Substitutions in a minibinder against a bacterial DUF132 protein

The starting design is a 66-residue minibinder that rests its first and third helices against a mostly helical patch of a bacterial protein containing DUF132.

Target sequence: MTKVVLDTNVFVSAIITPQGKSARILRLVWEGKIQMVTSADIMSEIRDVLLYSKIRKYHLRTPEQIETYLEDVVGFSEVTCGQLKIDAVKSDPADNKIIECALEGNVDFIISGDRHLLNLINYQGIKIVAPSTFLESITD

Starting design: SDEEAEEFLAFLKRNFGEEPPPEEKEIYRKAGREKLEELRRQGLSPSEIKQELMQYLFRIYKKNRQ

Predicted complex (target, then binder):
């Protein structure tokens, strides 16, 4: 089964744009067609972004609803222990957390809209792709 | 018990805005009970059981919407 890590912007996009490509990817996770991998550090960053006032205007969830959403995400995920530390993207701890999780989880894809991650194209056999590219790779 | 199916129904409401009719809710309750018994026989952890069960019920939901 295809294993993936989603960056923070993919989760945020899924909430803001329910009919968008990021939301379609989360539906594949909920259907069990792909296995999502995450970590405590990634989930903490997602929480912080969703609570940020400029982002809250777009999703309108209360803090309690955000926690419930994150619990749902964790319930459909493999959670890594968070012990691997690397410096794959110099001076970018947020991007390094994504790659660390992907390596620990032995995933096939990192799905990101972030240019710094996408410019890597591939890291140690892990493909780094935009949501649209990922969806095309699994469609007929 | 039907605790797992009720959790699934809450998940549908939270994430899809869905409130299935009563007869469809019973489909999820029955399927949930049967699948839970099967998963417990496999020796999975509680978190693995919850994940497998929620994904199973979601596939039934998607099938009902086609």

From helix 1, the binder's Phe11 and Phe16 lie against the target's Trp30, while Arg14 and Asn15 engage the target's Asp72. Helix 3 covers target residues 29 to 32, Gln35 and Phe76. All structures and outcomes here come from comparing computer predictions, and none is measured. Substitutions are always in the binder, and each variant is compared with the working design, the best up to that point.

The first variant pairs Pro20Phe, in a loop with no stable target contact, with Lys62Glu, where the lysine rests against the target's Glu31. It is predicted to boost binding and becomes the working design. Phe20 stays off the target, and Glu62 lies against Glu31 despite their shared charge. The binder's Arg65 now nears the target's Arg27, and its Gln51 loses a hydrogen bond to the target's Phe76 backbone. These contacts do not explain the gain, and neither substitution can be credited alone.

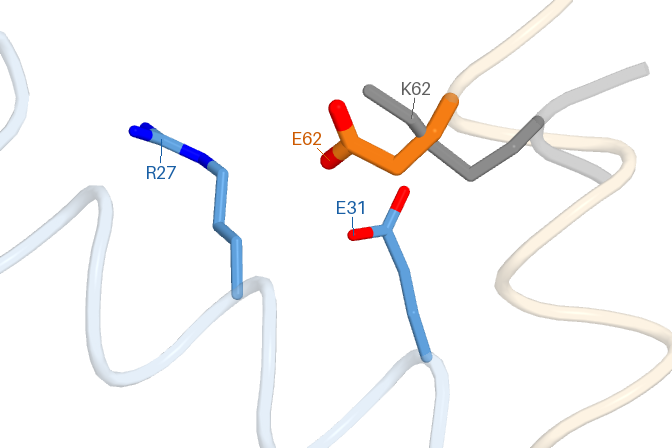
Lys62Glu beside the target's Arg27 and Glu31, with the old side chain gray, the new one orange and target residues blue. Each close-up shows one of several predicted models, with close polar atoms joined by dashes; the description keeps to bonds found in a majority of the models.

Arg59Ala and Glu62Asp change two residues that lean on the target's Glu31, with Arg59 also hydrogen bonding to its backbone. The pair is far less likely to bind, by the model, which finds no reliable placement for it. Alanine cannot supply arginine's side-chain bond and aspartate has less reach, so either could be responsible.

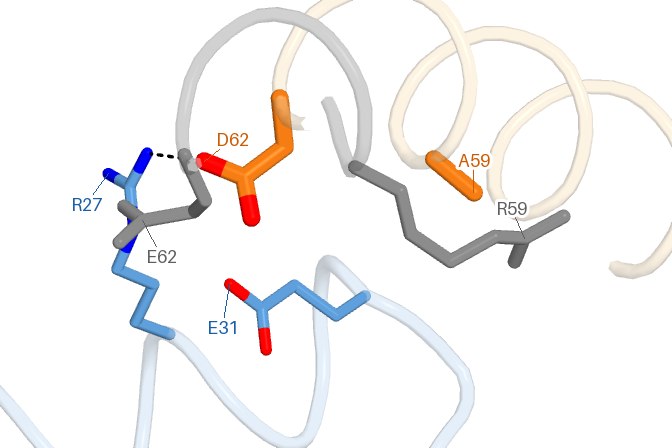
Glu62Asp and Arg59Ala with the target's Arg27 and Glu31.

Gln51Leu replaces a helix 3 glutamine that now only grazes the target's Gln35, Gly75 and Phe76. Predicted binding improves, and the substitution is kept. Leu51 packs against Phe76, and a nonpolar side chain probably suits that ring better than an amide with no hydrogen bond to the target.

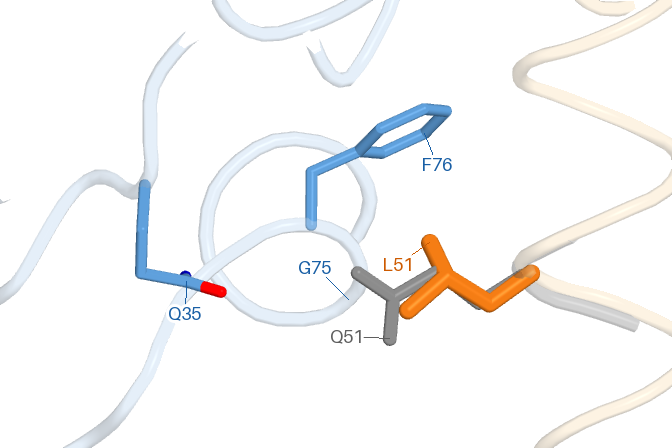
Gln51Leu near the target's Gln35, Gly75 and Phe76.

Asn15His and Phe58Gln come together. Asn15 hydrogen bonds to the target's Asp72, and Phe58 lies across its Arg27, Trp30 and Glu31. The combination is predicted to diminish binding sharply, leaving no trustworthy pose. A polar contact and an aromatic one change at once, so their shares cannot be separated.

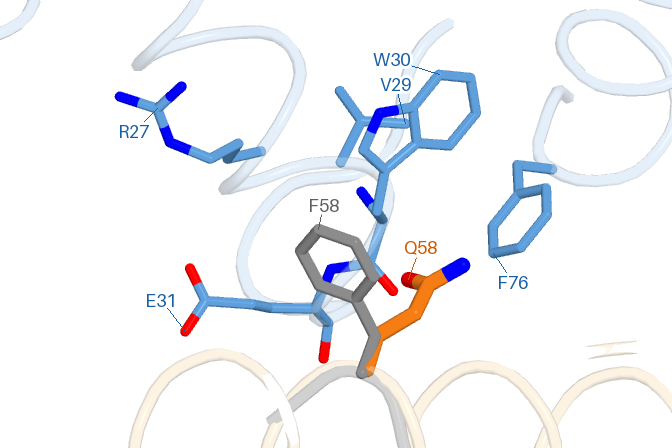
Phe58Gln, overlaid on the working design's pose, with the target's Arg27, Val29, Trp30, Glu31 and Phe76.

Phe8Trp enlarges a helix 1 residue that has no lasting contact with the target. By the model, this variant is much less likely to bind, and its position on the target is uncertain. No lost contact accounts for this, though the larger ring may disturb the binder's own packing.

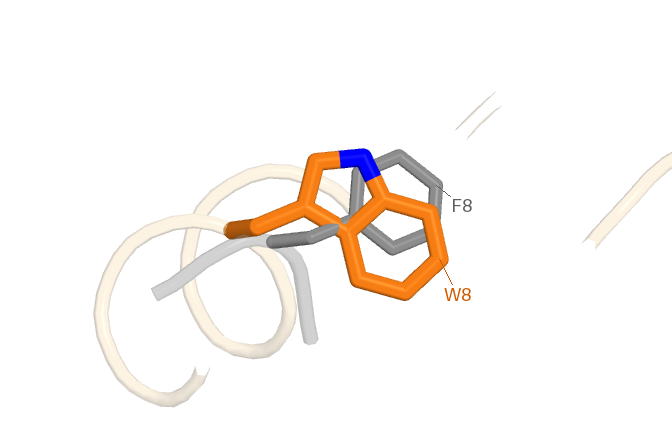
Phe8Trp, with no target residue close enough to draw.

Asn15Lys alters only the residue that hydrogen bonds to the target's Asp72. Predicted binding falls steeply, with no dependable complex. Lysine looks like a natural partner for aspartate, but this spot appears to need the short reach and geometry of asparagine more than a positive charge.

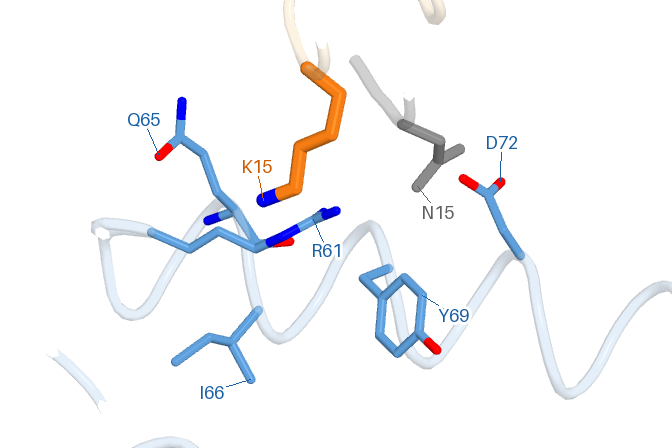
Asn15Lys, overlaid on the working design's pose, among the target's Arg61, Gln65, Ile66, Tyr69 and Asp72.

Phe58Met with Glu62His changes two residues that both touch the target's Arg27 and Glu31. Phe58 also meets Trp30, and in the current working design Glu62 forms a salt bridge with Arg27. The result is far less likely to bind, by the model, and has no clear pose. Losing the ring, the negative charge or both could explain it.

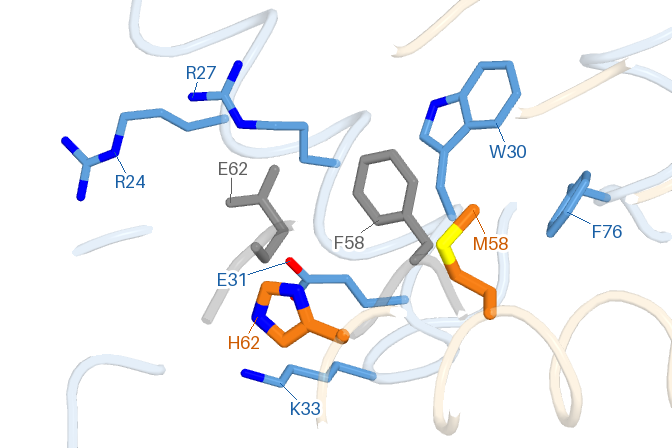
Phe58Met and Glu62His with the target's Arg24, Arg27, Trp30, Glu31, Lys33 and Phe76.

In the next variant, Phe16Val shrinks a residue lying on the target's Arg27 and Trp30, and Gln55His replaces one lying on its Glu31, Gly32 and Phe76. Predicted binding is essentially unchanged, so the working design stays. Val16 has no steady hold on the target, while His55 keeps the glutamine's contacts and adds hydrogen bonds to the backbone of Trp30 and Gly32. A loss and a gain may cancel, or both may matter little.

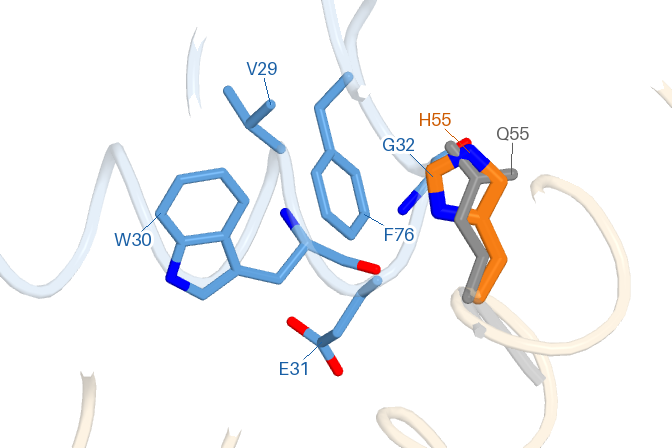
Gln55His with the target's Val29, Trp30, Glu31, Gly32 and Phe76.

Arg14Glu reverses the charge of a residue that rests on the target's Thr68 and forms a salt bridge with its Asp72. This is predicted to diminish binding greatly, and no convincing pose remains. The likely cause is that attraction to Asp72 turns into repulsion.

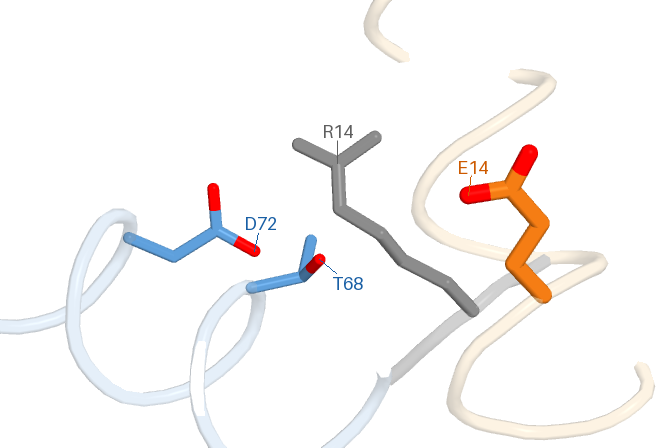
Arg14Glu, overlaid on the working design's pose, with the target's Thr68 and Asp72.

Glu62Asp, now alone, shortens the side chain that touches the target's Glu31 and pairs with its Arg27. The model rates it much less likely to bind and cannot place it with confidence. The charge is the same, so length may be what counts, as the starting lysine is also long. Aspartate is a poorer helix former too. The earlier pairing with Arg59Ala therefore says little about Arg59.

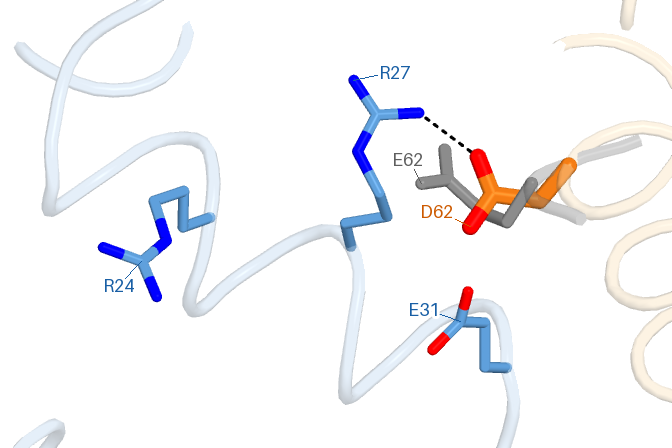
Glu62Asp with the target's Arg24, Arg27 and Glu31.

Phe11Glu and Arg14Lys both change helix 1, where Phe11 contacts the target's Trp30, Asp72 and Phe76, and Arg14 its Thr68 and Asp72. Together they are predicted to diminish binding heavily, with no settled pose. An acid between two rings and beside Asp72 is a plausible cause, but the lysine may contribute as well.

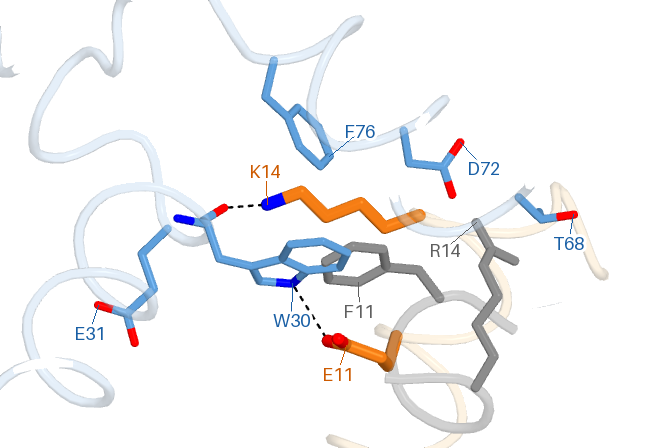
Phe11Glu and Arg14Lys with the target's Trp30, Glu31, Thr68, Asp72 and Phe76.

Phe58Leu puts a smaller nonpolar side chain in place of the ring that spans the target's Arg27, Trp30 and Glu31. Binding becomes far less likely, by the model, and the pose is unresolved. Hydrophobicity alone seems insufficient here, which suggests that the broad, flat ring matters.

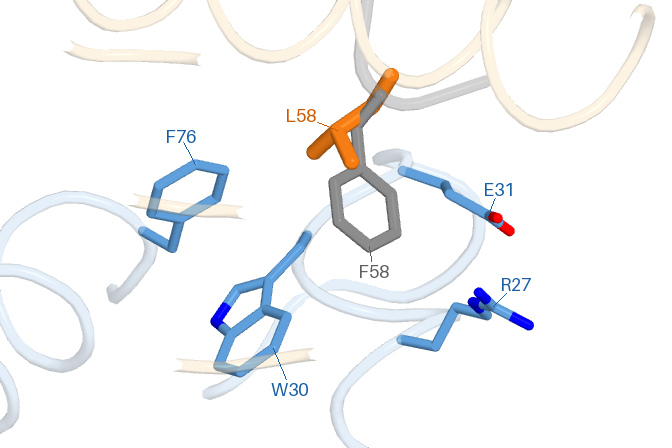
Phe58Leu with the target's Arg27, Trp30, Glu31 and Phe76.

Phe11Ser exchanges the ring touching the target's Trp30, Asp72 and Phe76 for a small polar group. A large drop in predicted binding follows, without a credible pose. Serine adds no charge, so the loss of aromatic packing is probably enough, which also fits the Phe11Glu variant.

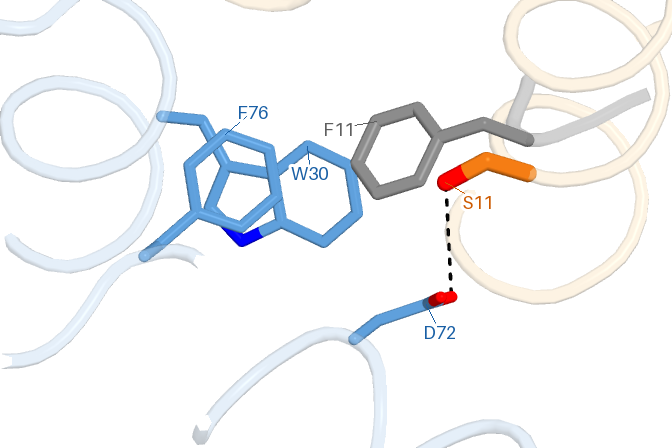
Phe11Ser with the target's Trp30, Asp72 and Phe76.

Phe58Pro places proline in helix 3, at the contact with the target's Arg27, Trp30 and Glu31. It is much less likely to bind, by the model, and finds no definite placement. Like the other replacements here it lacks an aromatic ring, and it may also kink the helix.

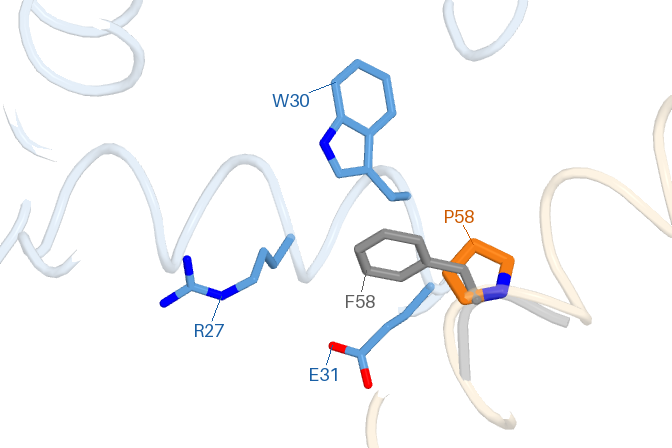
Phe58Pro, overlaid on the working design's pose, with the target's Arg27, Trp30 and Glu31.

Gln55Arg lengthens the side chain lying over the target's Glu31, Gly32 and Phe76. It is predicted to boost binding and joins the working design. Arg55 retains all three contacts and adds a hydrogen bond to the target's Gln35. Its long stem presumably preserves the packing while its tip reaches a further partner.

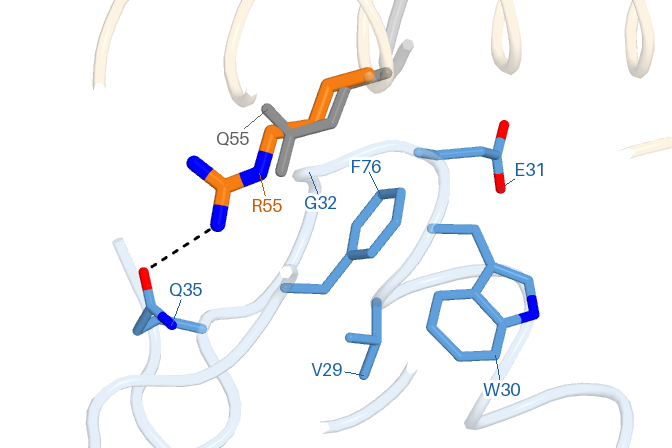
Gln55Arg with the target's Val29, Trp30, Glu31, Gly32, Gln35 and Phe76.

Glu7Lys in helix 1 and Pro21Ser in the loop change residues with no persistent target contact. Predicted binding is greatly diminished, and the complex is poorly defined. The contacts offer no explanation, although an effect on the binder's own shape is possible.

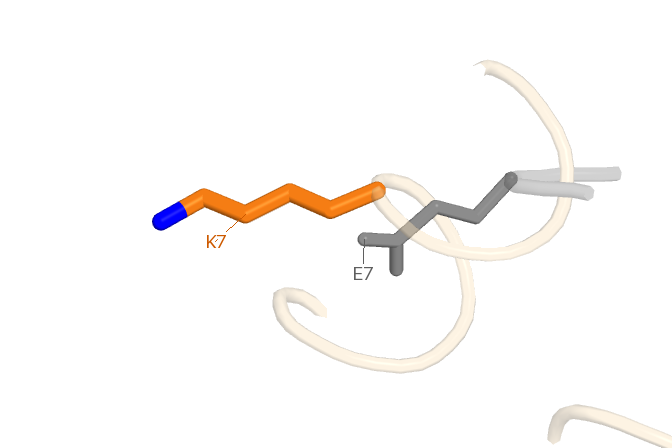
Glu7Lys, with no target residue near enough to show.

The best design overall carries Pro20Phe, Gln51Leu, Gln55Arg and Lys62Glu. By the model, it is far more likely to bind than the start, and its interface is predicted with confidence.

Final design: SDEEAEEFLAFLKRNFGEEFPPEEKEIYRKAGREKLEELRRQGLSPSEIKLELMRYLFRIYEKNRQ

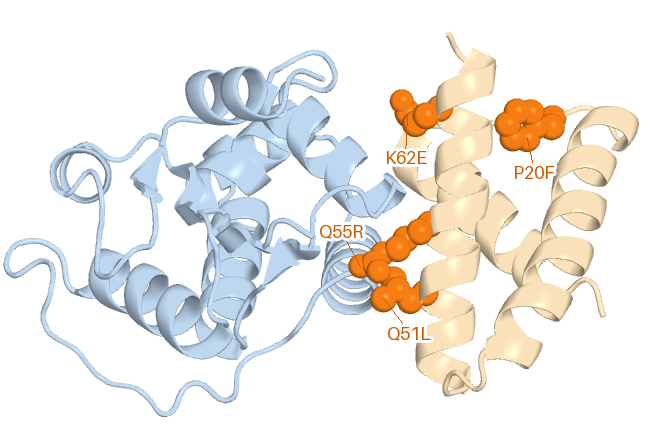
The final complex, with the target pale blue, the binder pale orange and side chains that differ from the start as orange spheres.

The predictions favor a binder that covers the target's Trp30 and Phe76 with aromatic and nonpolar side chains: phenylalanine at 11 and 58, and leucine at 51 beside the untested Met54. Around these, they favor Arg14 and Asn15 facing the target's Asp72, and arginine at 55 reaching its Gln35. Position 62 does better with glutamate than with aspartate, although its salt bridge to the target's Arg27 is not seen in the final model. Phe16 and Arg59 also touch the target, but neither is tested alone. The predictions disfavor removing the ring at 11 or 58, an acid at 14 and lysine at 15. They also caution against treating positions away from the interface as free to change, as Phe8Trp and the Glu7Lys and Pro21Ser pair show.